# Side-chain changes in a nanobody against a DUF3223 protein

The target was a DUF3223 domain-containing protein from Micrococcales.

Target sequence: MSITINDESFPSQKAARARAGEILHRHPLMEPITGPDLDFVLALFLQHPRAHQKAGTGLRHFVVGNSLHGPVLNFFVVRTDGTYDDFSIKQCVAAAACNTDTKELR

Starting nanobody, numbered sequentially along the chain: DVQLQESGGGLVQAGGSLRLSCAASGSTSPPRAMGWWRQAPGKEREFVARIFSSGSTGLADSVKGRFTISIDSAENTLALQMNRLKPEDTAVYYCFAYEDALYWGQGTQVTVSS

Structure prediction before any mutation:
Amino acid sequence: MSITINDESFPSQKAARARAGEILHRHPLMEPITGPDLDFVLALFLQHPRAHQKAGTGLRHFVVGNSLHGPVLNFFVVRTDGTYDDFSIKQCVAAAACNTDTKELR
Amino acid sequence: DVQLQESGGGLVQAGGSLRLSCAASGSTSPPRAMGWWRQAPGKEREFVARIFSSGSTGLADSVKGRFTISIDSAENTLALQMNRLKPEDTAVYYCFAYEDALYWGQGTQVTVSS
């Protein structure tokens, strides 16, 4: 029934995405995310099915940036070699939901 | 730079136990987070467990009640105690740590036979 990210429980994927959206809108673009929000973003990122690939040869920090596919904010990883890539909040939340609720479906 | 070395992998019968360890070197301060990913052949990598510097732990539902994550403060090592192992736990297990950046090791193979 609930989705847990960073020890916070959400009643739906929509609620979890909204929580991530709050973080997107309170950080200056392309500046490292720090403080308590970093714990949430890290917990979210670690759920991503391609987190290891997104981290590349090394992941230094996370930023908020504009998507190339529209006027939508998204999280980006900034790698140790200076390259960067976005990662989908939706995919992270979906992965967390699968990990949380599999026992109920049995 | 933080370097991570996993150990403790191997072949085990279903129902058995293994304890994975991850040694970190080159660190001058406690990492903000440490944990484990795993990747089975032909599957996407999945989160297994993490522990934050606050002591907060989180585990994937597929391993809750069977796996325990901990840090041995005397040895500065991350551990994953894996009990009641199943064939579906077969994977390469990667240790990760987040300090000033995210670091990970090269992985250790765990194979659970039925």

All structures and outcomes here were computed, not measured in an assay.

## Ser56Asp + Tyr98Phe

Introduced into the starting design, Ser56Asp + Tyr98Phe produced a loss in predicted binding. In the binder, Ser56 of CDR2 had hydrogen-bonded to target Asp7, while Tyr98 of CDR3 had lain against target Leu38 and Leu42 and bonded to the backbone of Arg60. The mutant could not be placed reliably. An aspartate facing Asp7 may have been repelled, but neither change was tested alone.

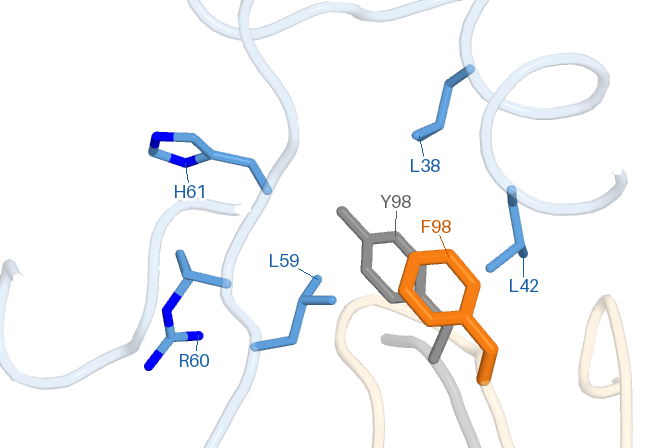
Tyr98Phe, with the old side chain gray, the new one orange, and target residues including Leu38, Leu42 and Arg60 blue. Each close-up shows one of several predicted models, with close polar atoms joined by dashes; the text counts only contacts that most of the models share.

## Arg50Tyr + Ser54Thr

Arg50Tyr + Ser54Thr versus the running best, still the starting design, gave a large predicted advantage to the mutant. Neither original CDR2 residue had held a steady contact. Tyr50 now hydrogen-bonded to the backbone of target Asn6 and rested against Ala43, whereas Thr54 only grazed target Asp39. The contacts suggested that the tyrosine contributed more, and both changes were carried forward.

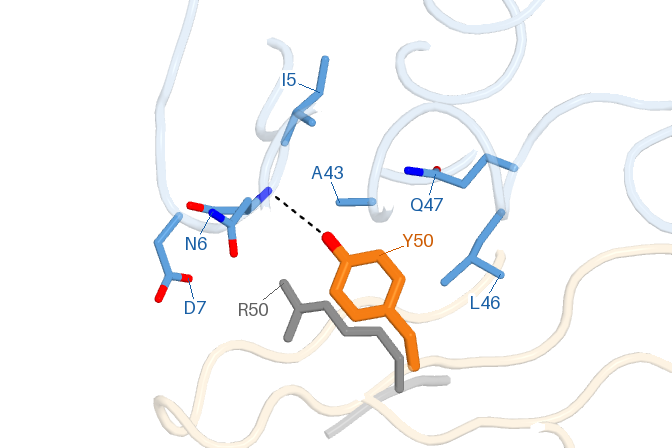
Arg50Tyr beside target Asn6, Ala43, Leu46 and Gln47.

## Tyr50Leu

Predicted binding, given Tyr50Leu, dropped sharply. Leucine touched target Ala43 and Leu46 but had no hydroxyl to bond with the Asn6 backbone. Nearby, binder Phe52 lost its hold on target Leu42 and Ala43. Hydrophobicity alone was apparently not enough at position 50.

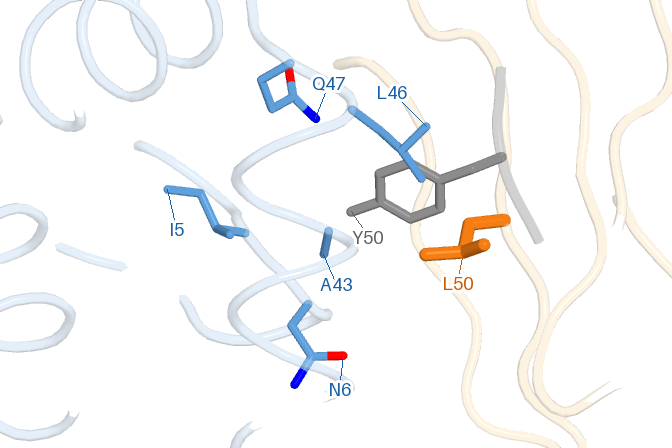
Tyr50Leu with target Asn6, Ala43 and Leu46.

## Arg32His

Placed in the running best, Arg32His produced a large loss in modelled binding. Arg32, in CDR1, had lain along target Leu38 and Asp39 and formed a salt bridge with the latter. Histidine offered only a hydrogen bond to Asp39. Being shorter and mostly uncharged, it was probably a poorer partner for that carboxylate, and new contacts elsewhere did not compensate.

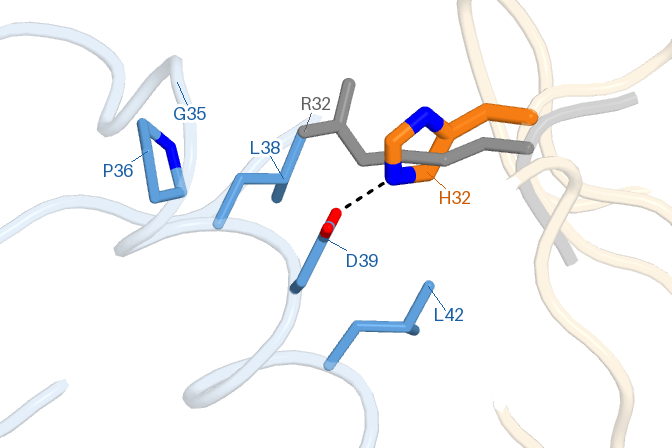
Arg32His near target Gly35, Leu38 and Asp39.

## Tyr98Arg + Ala101Asp

Comparing Tyr98Arg + Ala101Asp with the running best, predictions strongly favored the running best. In CDR3, Tyr98 had touched target Leu42 and bonded to the Arg60 backbone, and Ala101 had leaned on that same arginine. The mutant had no dependable binding pose. Burying new charges is costly and could explain this, although the blame could not be divided between the changes.

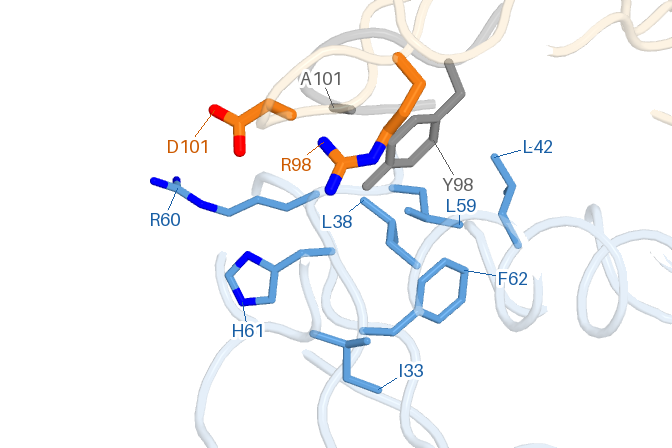
Tyr98Arg + Ala101Asp among target Leu38, Leu42 and Arg60.

## Arg32Tyr + Phe96Leu

With Arg32Tyr + Phe96Leu, computed binding fell steeply. Binder Arg32 had supplied the salt bridge to target Asp39, and Phe96, in CDR3, had pressed against target Leu46. No trustworthy complex emerged, so the new contacts were unknown. The pair removed both a positive charge and an aromatic face, and either loss may have mattered.

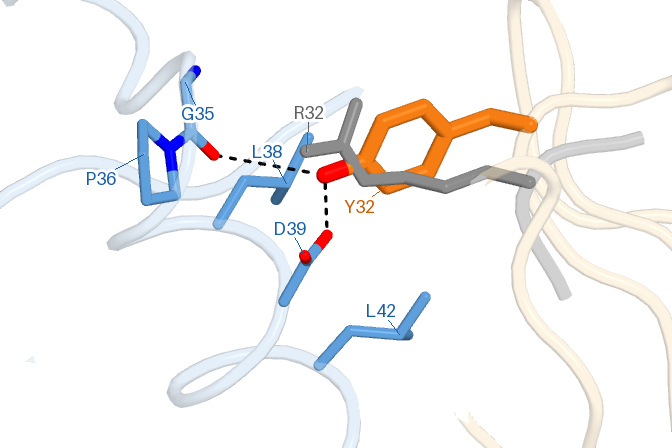
Arg32Tyr beside target Leu38, Asp39 and Leu42.

## Thr57Asn + Asp100Pro

Adding Thr57Asn + Asp100Pro to the running best produced a loss in expected binding. Thr57, in CDR2, had just brushed target Asp7, and asparagine made no lasting contact. In CDR3, proline skimmed target Arg60 much as aspartate had. These marginal contacts did not explain the result.

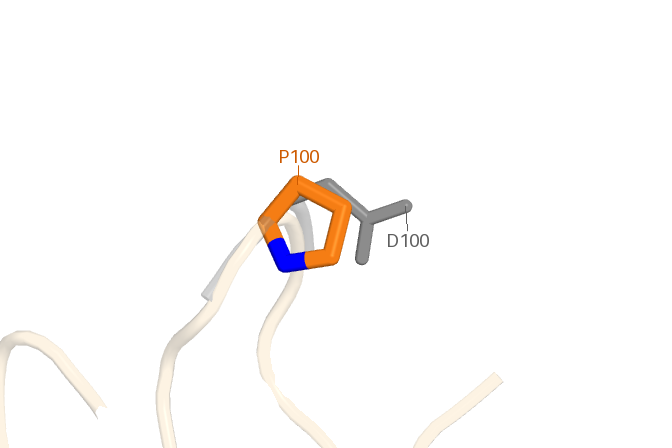
Asp100Pro, with no target residue near enough to be drawn.

## Tyr50Arg

Tyr50Arg versus the running best ended with a large predicted advantage to the running best. The restored arginine found no steady partner, giving up the tyrosine's contacts with target Asn6 and Ala43. Because binder Thr54 stayed in place, this reversal isolated position 50 and indicated that tyrosine had driven much of the earlier gain.

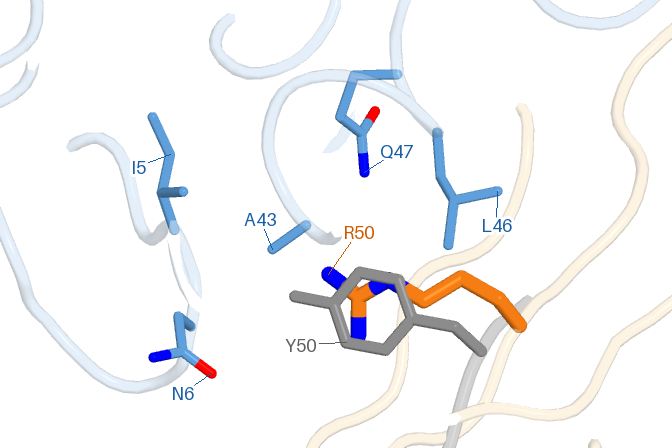
Tyr50Arg with target Asn6, Ala43 and Gln47.

## Phe96Tyr

Given Phe96Tyr, predicted binding rose. This CDR3 ring lay against target Leu46 both before and after, and binder Ser56 gained a packing contact with target Asn6. The added hydroxyl showed no hydrogen bond to the target, so the contacts offered little explanation for the gain. Tyr96 joined the running best.

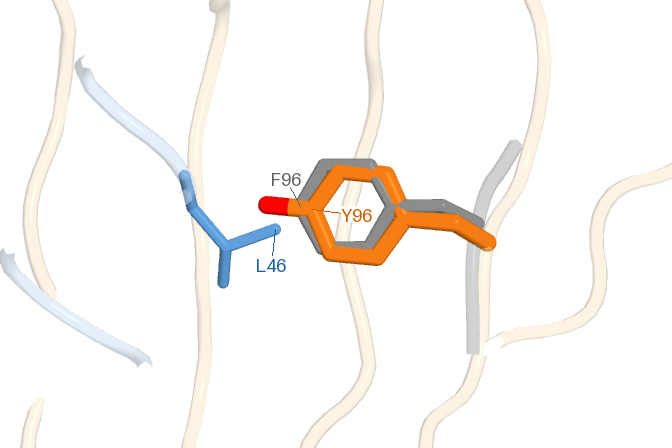
Phe96Tyr next to target Leu46.

## Tyr50Gln + Leu102Trp

Introduced together, Tyr50Gln + Leu102Trp produced a large loss in computed binding. Binder Tyr50 had engaged target Asn6 and Ala43, while Leu102, in CDR3, had met target Leu59 through both packing and a backbone-to-backbone hydrogen bond. The mutant's position on the target was uncertain. Losing the ring at 50, crowding at 102, or both could have been responsible.

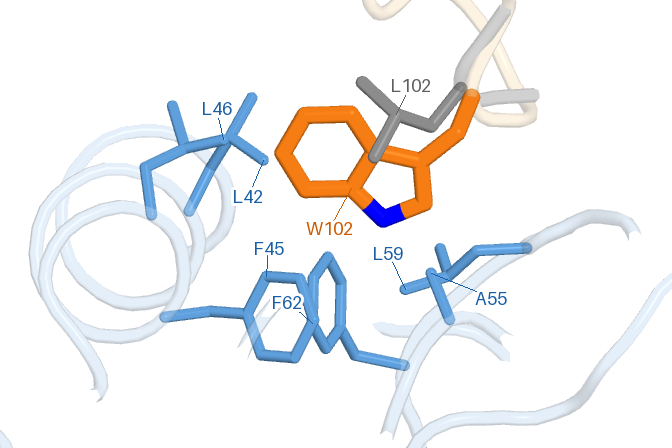
Leu102Trp, with the mutant laid onto the earlier design's pose, near target Phe45, Leu46 and Leu59.

## Phe52Thr

Between Phe52Thr and the running best, the modelled advantage lay heavily with the running best. The Phe52 ring in CDR2 had spanned Asp39, Leu42 and Ala43 on a target helix. Threonine merely grazed target Asn6, and binder Ser56 lost its hydrogen bond to that residue. A small polar side chain probably could not cover the same helical surface.

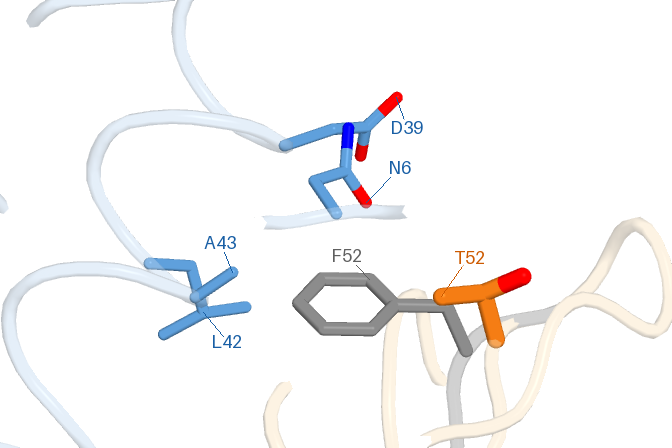
Phe52Thr beside target Asn6, Asp39, Leu42 and Ala43.

## Leu102Gly

Expected binding dropped greatly with Leu102Gly. The binder's leucine had nestled against target Leu59, and without it no reliable pose was found. Glycine could in principle still make the backbone hydrogen bond, so the side chain probably mattered, whether by burying hydrophobic surface or by keeping CDR3 less flexible.

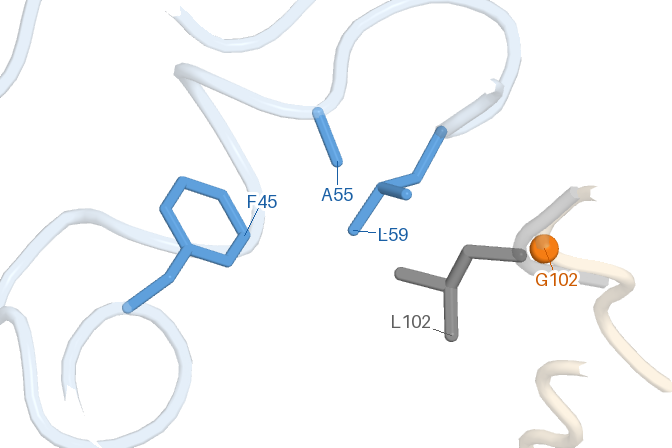
Leu102Gly near target Phe45, Ala55 and Leu59.

## Arg32Leu + Phe52Thr

In the running best, Arg32Leu + Phe52Thr produced a large loss in predicted binding. Both original binder residues had contacted target Asp39, and the mutant could not be positioned with confidence. Leucine cannot form a salt bridge, but Phe52Thr had already been very damaging alone, so the pair revealed little about position 32.

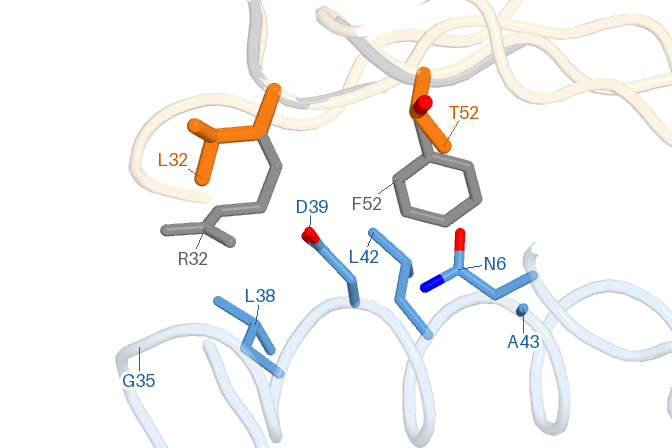
Arg32Leu + Phe52Thr, laid onto the earlier design's pose, with target Leu38, Asp39, Leu42 and Ala43.

## Phe52Gly

Phe52Gly versus the running best left the computed advantage with the running best. Glycine made no steady contact where the ring had covered the target helix, and binder Tyr50 and Ser56 lost their hydrogen bonds to target Asn6. The penalty was smaller than with threonine, perhaps because binder Arg32 and Tyr50 gained contacts with target Leu42 and Leu46, respectively.

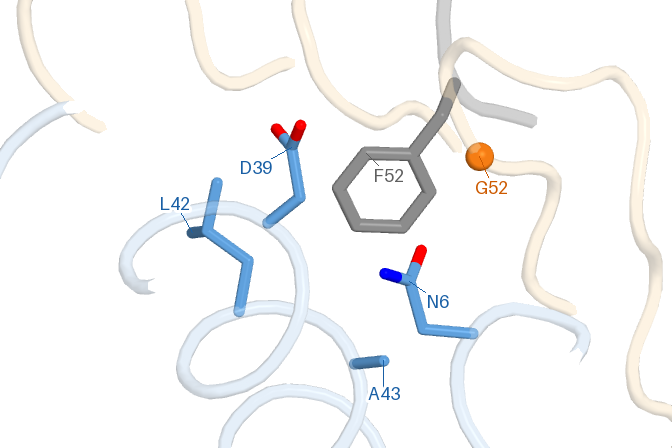
Phe52Gly with target Asn6, Asp39, Leu42 and Ala43.

## Ala33Val + Gly58Ala

With Ala33Val + Gly58Ala, modelled binding rose. In CDR1, Ala33 had scarcely reached target Leu42, whereas the larger valine settled against Leu46. Ala58, in CDR2, lightly touched target Gln47 where glycine had made no steady contact. Binder Tyr50 also met target Leu46 and exchanged its hydrogen bond to Asn6 for one to Gln47. Fuller packing around Leu46 was a plausible cause, though neither change was isolated. Both were kept.

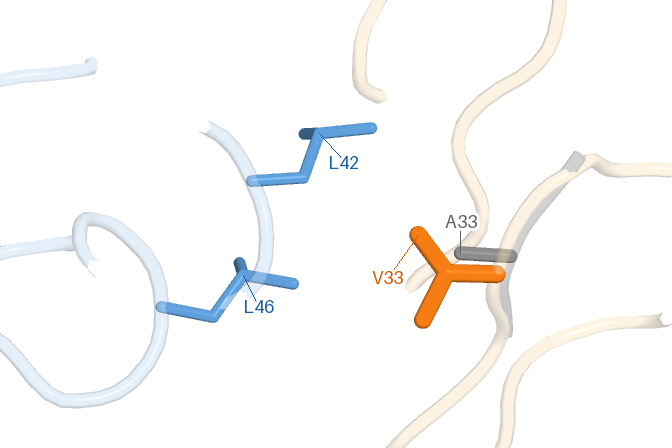
Ala33Val beside target Leu42 and Leu46.

## Leu59Gln + Tyr98Phe

Introduced into the running best, Leu59Gln + Tyr98Phe produced essentially no net change in predicted binding. The binder's own residue 59, in CDR2, brushed target Asn99 as either leucine or glutamine. Phe98 kept the contact with target Leu42 but lost the bond to the Arg60 backbone, suggesting that the hydroxyl was dispensable in this setting. The pair was not carried forward.

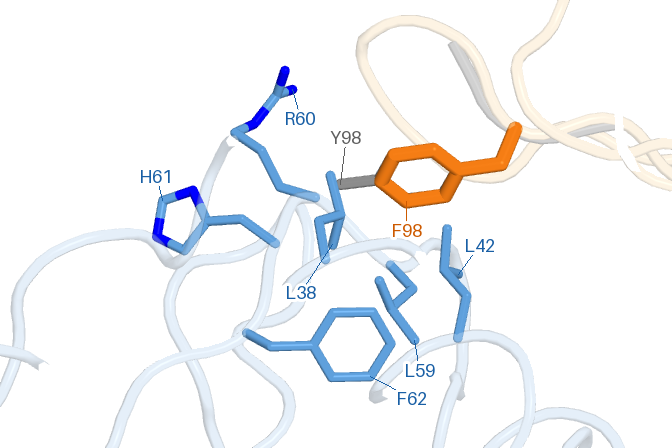
Tyr98Phe among target Leu38, Leu42, Arg60 and Phe62.

## Tyr98Val + Leu102Tyr

Set against the running best, Tyr98Val + Leu102Tyr was at a large predicted disadvantage. The original CDR3 residues had engaged target Leu42, Leu59 and Arg60, and the mutant yielded no credible pose. Shrinking one side chain while enlarging the other may have spoiled the fit to this largely hydrophobic patch.

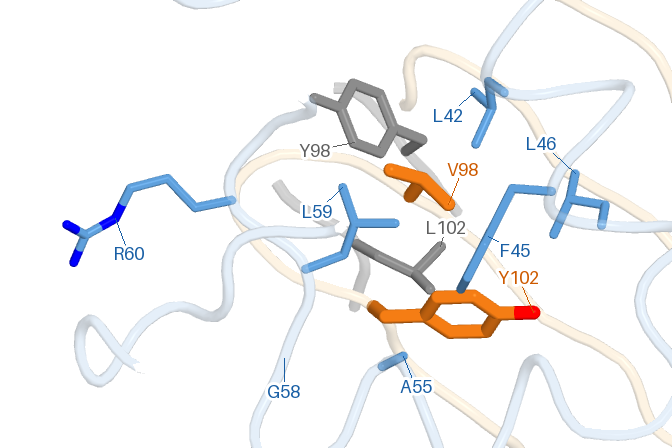
Tyr98Val + Leu102Tyr near target Leu42, Phe45, Leu59 and Arg60.

## Leu59His + Tyr98Val

Computed binding, given Leu59His + Tyr98Val, dropped sharply. Binder His59 grazed target Asn99 as leucine had. Val98 still touched target Leu42 but lacked the bond to Arg60, and several framework contacts shifted. Phenylalanine had lost the same bond without a net penalty in the Leu59Gln mutant, so the missing ring was a likelier cause, although histidine may have contributed.

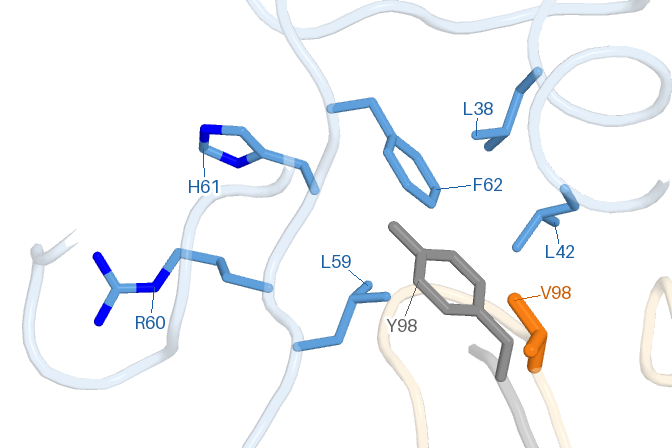
Tyr98Val with target Leu38, Leu42 and Arg60.

## Val33Phe + Leu59Tyr

Added to the running best, Val33Phe + Leu59Tyr produced a large loss in expected binding. Binder Phe33 reached target Leu42 as well as the valine's partner Leu46, while position 59 still only skimmed target Asn99. However, binder Arg32 lost its packing against target Asp39 and Leu42. The bulky ring may have displaced its neighbor, but an effect of Tyr59 could not be excluded.

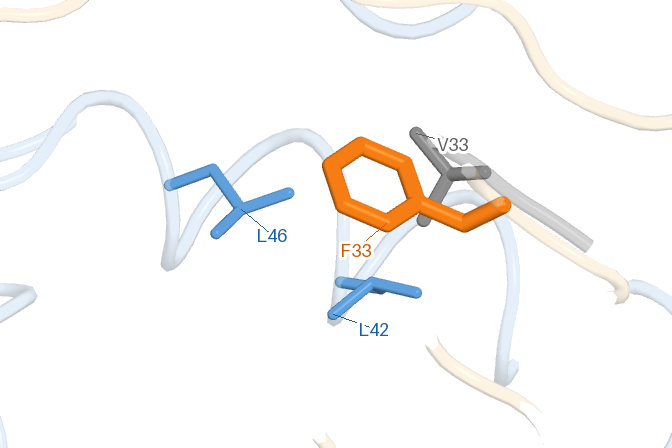
Val33Phe next to target Leu42 and Leu46.

## The final design and what the target wants

The best design overall carried Ala33Val + Arg50Tyr + Ser54Thr + Gly58Ala + Phe96Tyr. It was predicted to bind far better than the start, with a confidently modelled interface.

Final sequence: DVQLQESGGGLVQAGGSLRLSCAASGSTSPPRVMGWWRQAPGKEREFVAYIFSTGSTALADSVKGRFTISIDSAENTLALQMNRLKPEDTAVYYCYAYEDALYWGQGTQVTVSS

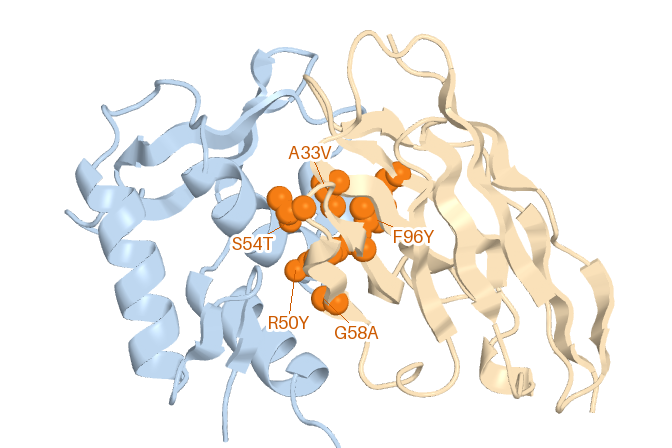
The whole final complex, with the target pale blue, the binder pale orange, and side chains that differ from the start as orange spheres.

The predictions favored a binder that covered the target helix from Leu38 to Gln47. That meant arginine at binder position 32 to pair with target Asp39, phenylalanine at 52 over target Leu42 and Ala43, and tyrosine at 50 for both packing and hydrogen bonding. Against target Leu46, they preferred tyrosine at 96 and, alongside binder Ala58, a modestly sized valine at 33.

They also favored an aromatic ring at binder position 98 against target Leu42, and leucine at 102 against target Leu59. Binder framework residues Trp37, Arg45 and Trp104 gathered around target His52, while Phe47, Asp61 and Lys64 met target Asn99, but none of these was varied.

The changes to avoid, by these predictions, were removing the charge at 32, the rings at 50 and 52, or the side chain at 102. Non-aromatic residues at 96 or 98, aspartate at 56 or 101, and large rings at 33 or 102 also fared poorly, though each was tested only as part of a pair.